# A nanobody interface with a pentapeptide repeat protein

## The starting complex

The starting design is a nanobody (VHH) that lies across the strands and loops of a pentapeptide repeat protein from Candidatus Collierbacteria. All structures and binding effects described here are computed rather than measured, and may be mistaken.

Target sequence: MVFQTIKDKIFSSPELKGETFKEIKFQSCKFASEEIKFSSFSDCVIDTCDFTTVKMSSVNFENTVFSECKLSWINFSQAQIKNCKFIHCIMEGDTFEKNKLVSIDFSGSNLSSSVFINCDLSNADFTRCDLKRGVFDHSKLIQTILNEADISGTSFENCKVQKTALDIDGFISFGLSKGFVLSKD

Starting nanobody: QVQLVESGGGLVQAGGSLKVSCAASGRTVSRLYTAWFRQAPGKEREFVSGIEIDGSTDYADSVKGRFTISRDNTKNTVSLQMDSLKPEDTAVYYCAANEIYYDDDNYRQPEIYWGQGTQVTVSS

Folding the sequences together gives this model.
Amino acid sequence: MVFQTIKDKIFSSPELKGETFKEIKFQSCKFASEEIKFSSFSDCVIDTCDFTTVKMSSVNFENTVFSECKLSWINFSQAQIKNCKFIHCIMEGDTFEKNKLVSIDFSGSNLSSSVFINCDLSNADFTRCDLKRGVFDHSKLIQTILNEADISGTSFENCKVQKTALDIDGFISFGLSKGFVLSKD
Amino acid sequence: QVQLVESGGGLVQAGGSLKVSCAASGRTVSRLYTAWFRQAPGKEREFVSGIEIDGSTDYADSVKGRFTISRDNTKNTVSLQMDSLKPEDTAVYYCAANEIYYDDDNYRQPEIYWGQGTQVTVSS
């Protein structure tokens, strides 16, 4: 597959309206504080890019990999995210509401203080994520992977939990959050 | 499914006016964010104007004051009135819409739909 590479570009909002980005590698690009509207990213590789505080409306991400990106303080509720990966990204303080995030890979990402309300996170992978102070309330966590994730202070109120994977430390963290204690002896 | 069909394109002399319309089916335009884009020969597609679900409008700098976007819920259309046309306005004009619907489990399923375009040619 031959990608068109866009490197070191600072995008402005007019350049991010009505665009169809297909089979593009973005490397070290800046989108921060701009608005992405009516645009799609398909079959893209987004590497070491800064999206901090981007406003999104009517945006599609499909078959796209974000690697080492800054993606903090973004409301994704009006974005469609399908077959995407967010690998080792900084995603602090993000909001997902009523998003379908089935099988999305968040591995290794910092999602501290991020909110997933009423989301479908079935088969999503949060392995090694920082999820401190996060919220998963009302979300579907069927076969969701939380191995090696830091869930300190994370809320799981009214979730659908079925085969949701936690490691030993994760179980302890969850139990303590509900008022359980480890017994001596 | 939302389907979009543009009409009203044609040939017009510089300084003239033309109205292009986008007819939607499968969904009422009052529930869609609808926008017009254009693509000139040899150029990338660019945003022209949009109308939000709440009726607020937005325009590219190159068309502000000359183009007016409007929505007609009775005809289920979104139109672009183009006045003071210039040769650089020559392009294929595309209608696009974002449908936000909720699936059986009440999750958002936003989708972007595009029309096939209508040609606008402005002669000098």

Residues are numbered sequentially along each chain, not by an antibody scheme.

The nanobody uses its framework as well as its binding loops, CDR1, CDR2 and CDR3. Binder Tyr33, Phe37, Ala96, Asn98 and Ile112 gather around target Phe38. Binder Asp58, Glu52 and Asp103 form salt bridges with target Lys17, Lys37 and Lys100, respectively. In CDR3, Tyr102, Tyr107 and Arg108 meet target Lys98, while Pro110 rests against target Gln80.

Each trial is compared with the parent sequence, meaning the best design up to that point.

## CDR3 and the base of CDR1

In trial 1, N98A+P110I is predicted to enhance affinity. Binder Ala98 keeps the contact with target Phe38 but gives up the asparagine's hydrogen bond and packing with Ser58. Where the proline touches only target Gln80, Ile110 also reaches Ser58, Gln78 and Ala79, and makes a backbone hydrogen bond to Gln80. Unlike proline, isoleucine has a backbone NH to donate, which may account for that bond.

Elsewhere, binder Ala35 joins the residues around target Phe38, and binder Arg108 gains a hydrogen bond to the backbone of target Ser77. Neither mutation can be credited alone, and both enter the parent sequence.

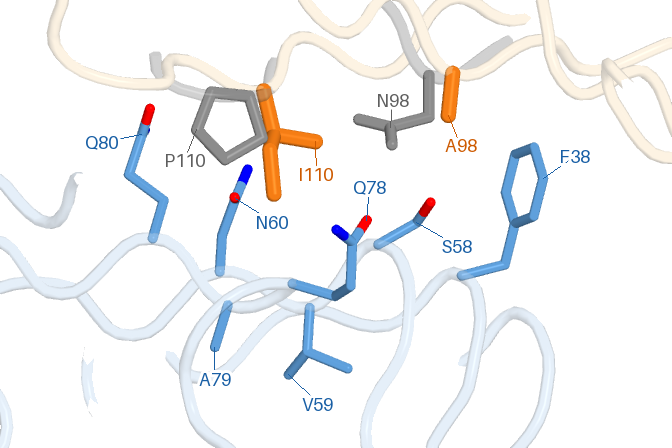
N98A+P110I, with old side chains in gray, new ones in orange and target residues, including Phe38, Ser58 and Gln80, in blue. The close-ups each come from a single predicted structure, whose polar contacts are dashed; the description keeps to bonds found in a majority of the models.

With I110D, in trial 2, the modelled complex seems just as tightly bound. The aspartate retains only the packing against target Gln80. Binder Tyr33 stops packing against target Lys37, and binder Arg108 trades its hydrogen bond to the backbone of target Glu97 for contact with Gln78. These losses have little net effect, which suggests that the broad reach of isoleucine is not essential. The parent sequence keeps Ile110.

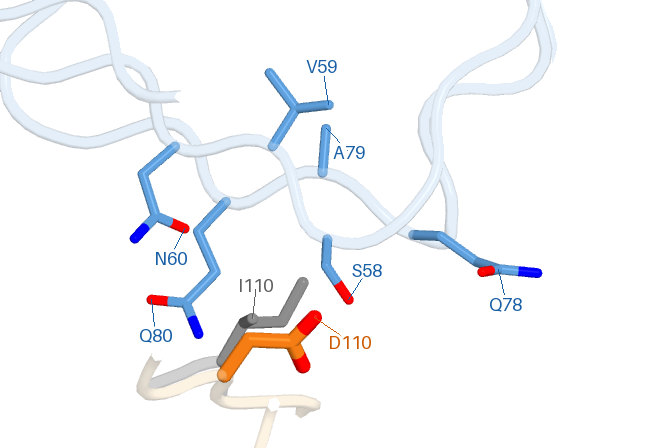
I110D beside target Ser58, Gln78, Ala79 and Gln80.

In the N106D variant of trial 3, predicted recognition of the target is intact. Asn106 in CDR3 only grazes target Lys98, whereas the aspartate forms a salt bridge with it. The new charge pair brings no clear benefit, perhaps because it merely repays the cost of drawing both groups out of water. The mutation is not retained.

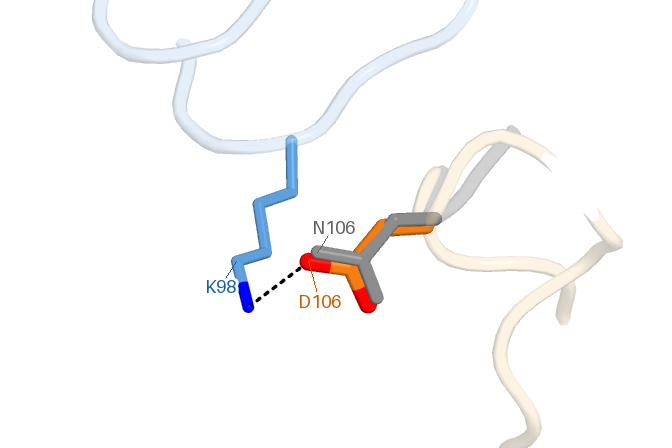
N106D next to target Lys98.

In trial 4, T34M is expected to leave affinity intact. Neither threonine nor methionine at this CDR1 position makes lasting contact with the target, although the binder residues on either side touch target Phe38. The side chain probably points away from the interface, and Thr34 stays.

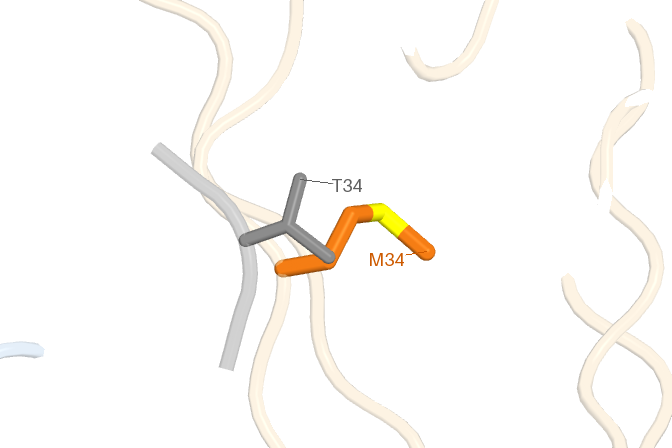
T34M, with no target residue near enough to be drawn.

With I110L, in trial 5, the computed complex appears about as tightly bound as before. Leucine preserves the backbone hydrogen bond to target Gln80 and the packing against Ser58 and Gln80, while exchanging Gln78 and Ala79 for Val59. The two aliphatic isomers seem to offer equivalent ways of covering this patch, and the parent sequence is unchanged.

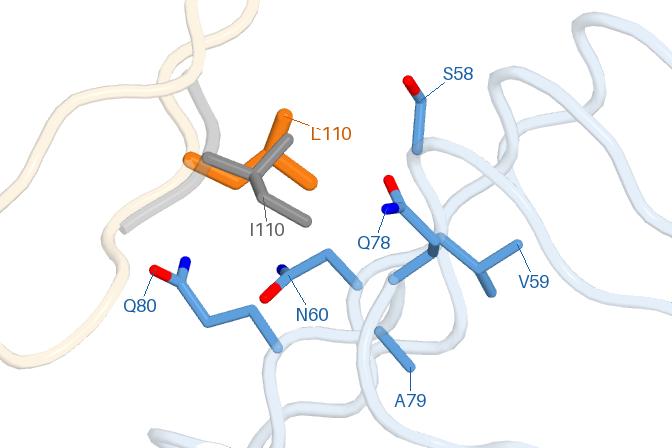
I110L among target Ser58, Val59, Gln78 and Gln80.

In the Y107E+R108Q variant of trial 6, predicted recognition is far poorer. The ring of binder Tyr107 spans target Lys98, Lys100, Cys119 and Asp120, but glutamate engages only Lys100. It forms a salt bridge there while binder Asp103 loses its own, so one charge pair simply replaces another. Binder Gln108 keeps the hydrogen bond to the backbone of target Ser77 and loses the arginine's hold on Glu97 and Lys98.

A new contact between binder Ile100 and target Gln78 does not compensate. The likely cause is a loosened grip around target Lys98, though this trial cannot divide the loss between the mutations. Both are discarded.

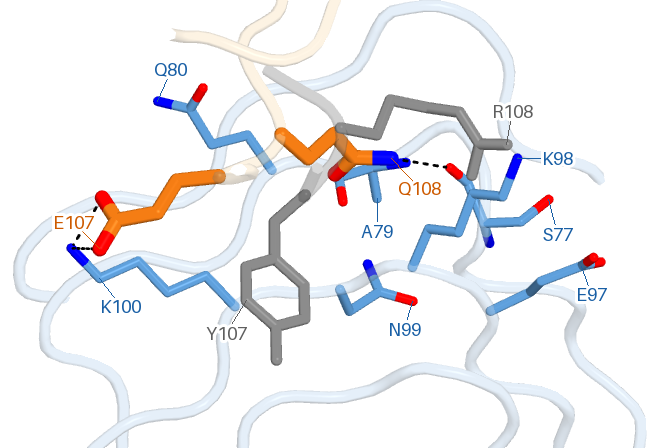
Y107E+R108Q facing target Ser77, Glu97, Lys98 and Lys100.

In trial 7, R108E is predicted to diminish affinity. The backbone-to-backbone hydrogen bond with target Lys98 survives, as it needs no particular side chain. The packing against Lys98 disappears, along with the hydrogen bonds to the backbone of target Ser77 and Glu97. Arginine can donate hydrogen bonds to backbone carbonyls and glutamate cannot, which appears to matter more here than carrying a charge opposite to the nearby lysine. The binder keeps Arg108.

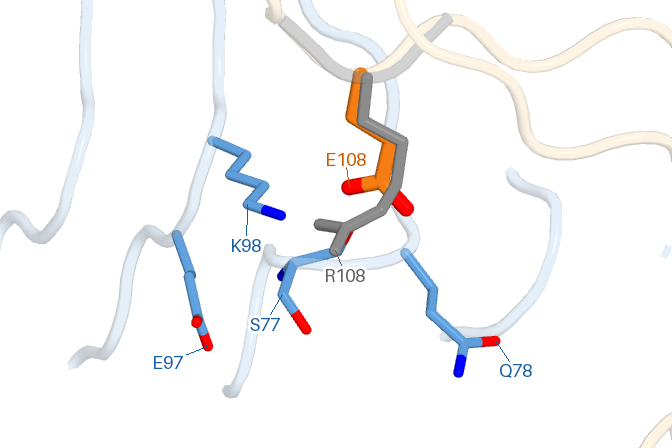
R108E with target Ser77, Gln78, Glu97 and Lys98.

## The surface from target Lys37 to Lys98

With Y33W+Y102K, in trial 8, the modelled complex seems more loosely bound. In CDR1, tryptophan still lies against target Lys37 and Phe38 but lacks the tyrosine's hydrogen bond to Lys37, and binder Ala35 loses touch with Phe38. In CDR3, Lys102 puts a positive charge close to target Lys98 in place of aromatic packing. Either the bulkier ring or the repulsion could be responsible, and neither mutation is carried forward.

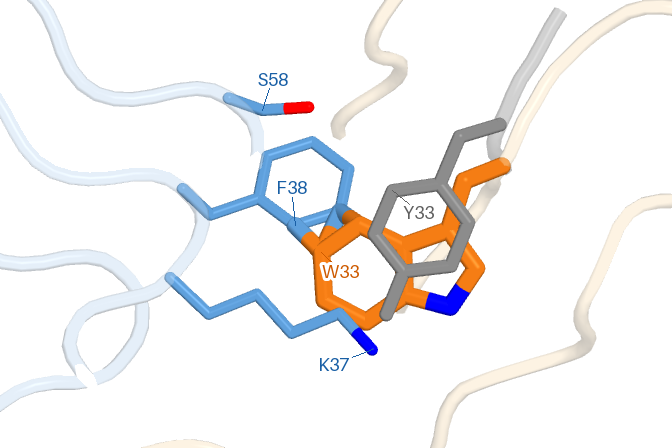
The Y33W mutation beside target Lys37, Phe38 and Ser58.

In the I110Y variant of trial 9, computed recognition is poorer. Tyrosine touches the same target residues as isoleucine, namely Ser58, Gln78, Ala79 and Gln80, and keeps the backbone hydrogen bond. The contacts therefore do not explain the result. Because aspartate and leucine are both tolerated, the larger ring may simply be harder to accommodate. Ile110 remains in the parent sequence.

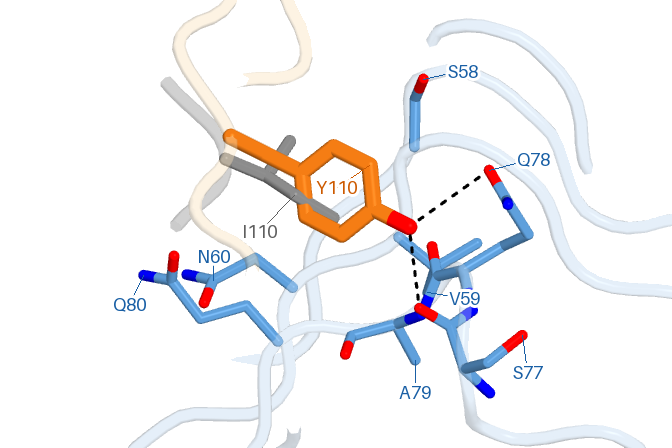
I110Y against target Ser58, Gln78, Ala79 and Gln80.

In trial 10, E52W is expected to weaken affinity. Glu52 in CDR2 forms a salt bridge with target Lys37, whereas tryptophan offers only packing against Lys37 and Ser57. Contact with a large neutral ring is apparently a poor substitute for pairing the lysine's charge, so the glutamate stays.

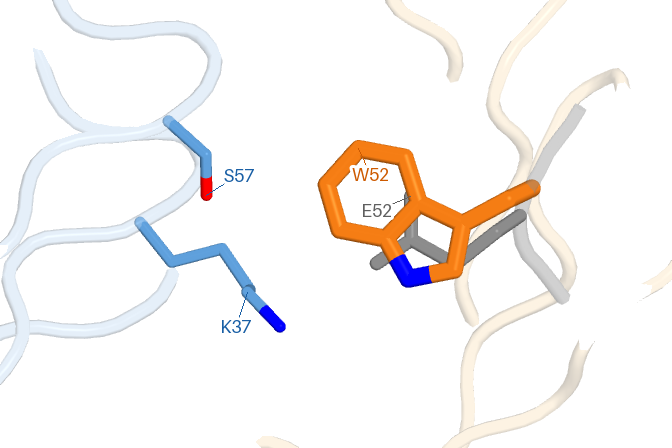
E52W near target Lys37 and Ser57.

With Y102D, in trial 11, the predicted complex seems more tightly bound. Binder Asp102 forms a salt bridge with target Lys98, against which the tyrosine only rests. Binder Arg108 loses its hydrogen bond to the backbone of target Glu97 and brings its positive charge near Lys98, a repulsion that the new acid may help offset.

A preference for negative charge at position 102 also fits the poorer prediction for the variant containing Y102K. Placement seems to matter, since a bridge to the same lysine from binder position 106 brings no gain. Y102D joins the parent sequence.

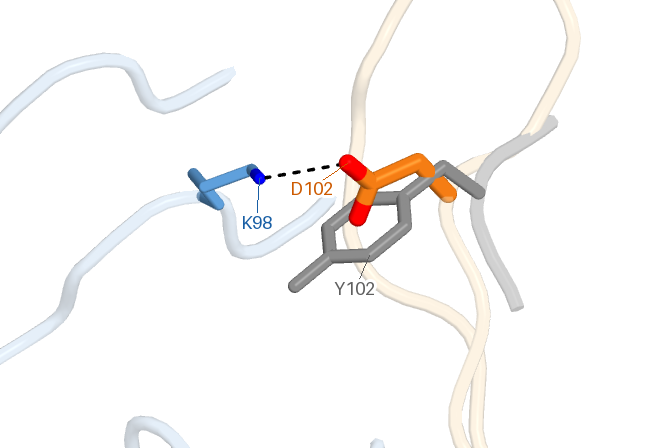
Y102D next to target Lys98.

In the Y33N variant of trial 12, predicted recognition is far better. In the current parent sequence, binder Tyr33 contacts only target Phe38. Asparagine keeps that contact and adds hydrogen bonds to target Ser58 and Gln78. Its short amide can both donate and accept, and seems better matched to these polar neighbours than an aromatic ring.

The contacts of CDR2 change too. Binder Glu52 gains a hydrogen bond to target Ser57, and binder Asp58 gains a salt bridge to target Lys37, although it also approaches the like charge of target Glu35. Removing the ring may let the surfaces settle closer together. Y33N is carried forward.

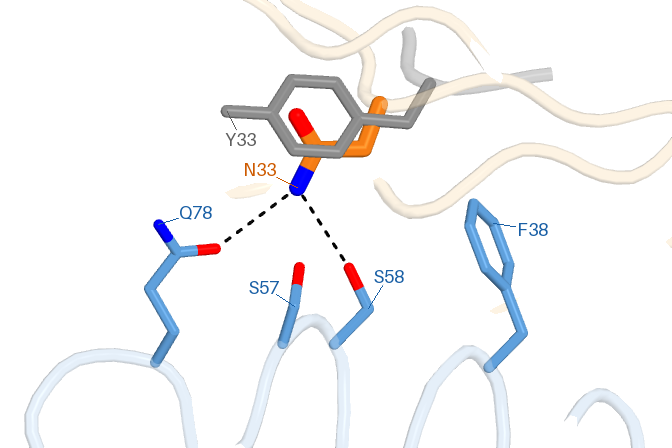
Y33N with target Phe38, Ser57, Ser58 and Gln78.

## The loop margins and the surroundings of target Phe38

In trial 13, N106G is predicted to leave affinity essentially unchanged. Like asparagine, glycine has only a glancing contact with target Lys98. Together with N106D, this suggests that the side chain at this CDR3 position contributes little. The parent sequence retains Asn106.

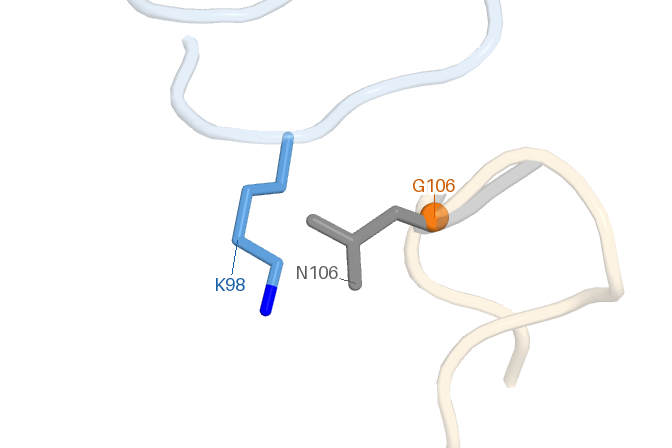
N106G near target Lys98.

With A96F, in trial 14, the modelled complex seems far more loosely bound. At the base of CDR3, phenylalanine touches target Phe38 as alanine does, but the surrounding contacts shift. Binder Phe37 loses its packing with target Lys17 and Phe38, while binder Phe47 picks up Phe38. Binder Glu52 loses its hydrogen bond to target Ser57 and moves near the negative charge of Glu35.

The small alanine probably leaves the space that the target's ring occupies, so filling it disturbs the fit well beyond the mutated site. The mutation is dropped.

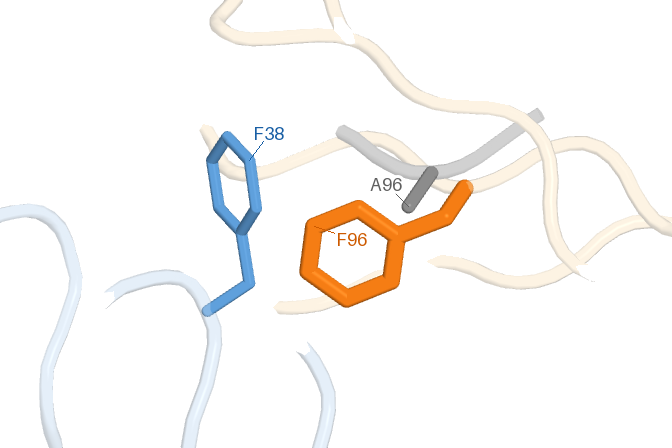
A96F beside target Phe38.

In the R31G variant of trial 15, computed recognition is intact. Neither residue at this CDR1 position holds a stable contact with the target, which plausibly explains why removing a long, charged side chain changes so little. The binder keeps Arg31.

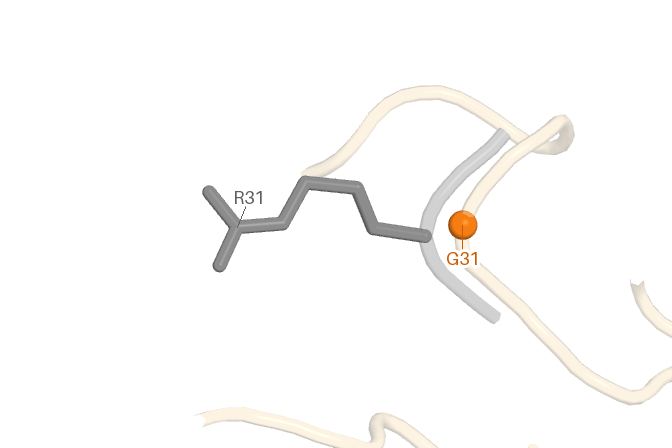
R31G, with no target residue close enough to appear.

In trial 16, D58Y is predicted to diminish affinity. Asp58 in CDR2 forms salt bridges with target Lys17 and Lys37, whereas tyrosine reaches only Lys37, through packing and a hydrogen bond. Binder Glu52 also loses its bond to target Ser57, and binder Tyr107 its contact with target Asn118. The salt bridges seem to be worth more than relief from the repulsion with target Glu35, and Asp58 stays.

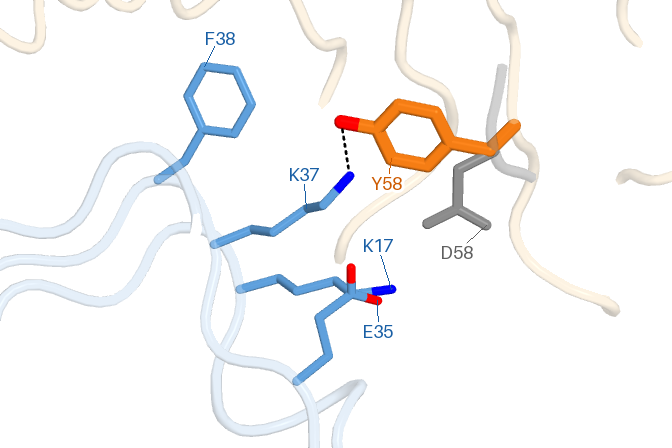
D58Y among target Lys17, Glu35, Lys37 and Phe38.

## The interface as a whole

The best design carries Y33N+N98A+Y102D+P110I. It is predicted to bind far better than the starting nanobody, and its interface is modelled with confidence.

Final nanobody: QVQLVESGGGLVQAGGSLKVSCAASGRTVSRLNTAWFRQAPGKEREFVSGIEIDGSTDYADSVKGRFTISRDNTKNTVSLQMDSLKPEDTAVYYCAAAEIYDDDDNYRQIEIYWGQGTQVTVSS

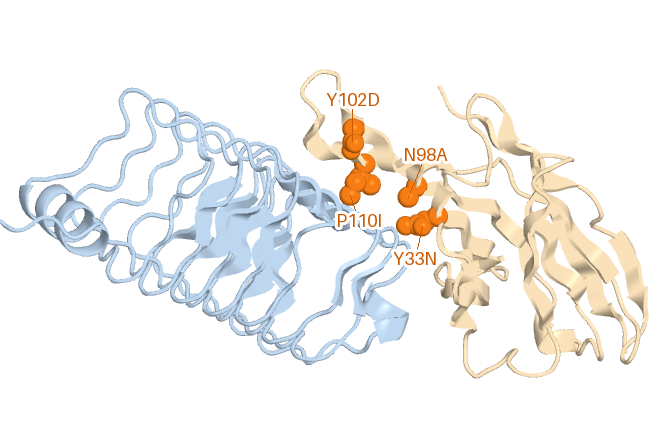
The whole final complex, with the target in pale blue, the binder in pale orange and side chains that differ from the start as orange spheres.

The predictions favor a binder that encloses target Phe38 while leaving it room. Binder Phe37 and Ile112 supply hydrophobic walls, with small alanines at positions 35, 96 and 98. At position 33, the short, polar asparagine is favored, linking to target Ser58 and Gln78.

Around this centre, they favor acids at binder positions 52, 58 and 102 to pair with target Lys17, Lys37 and Lys98. Binder Asp103 does the same for target Lys100, although it is not varied here. CDR3 appears best served by a broad ring at 107, tested only in a double mutation, and a long hydrogen-bond donor at 108. Position 110 accepts isoleucine, leucine or aspartate, while 31, 34 and 106 are indifferent to the mutations tried.

The predictions disfavor bulk at binder position 96, tyrosine at 110, aromatic replacements for the acids at 52 and 58, glutamate at 108, and probably a positive charge at 102.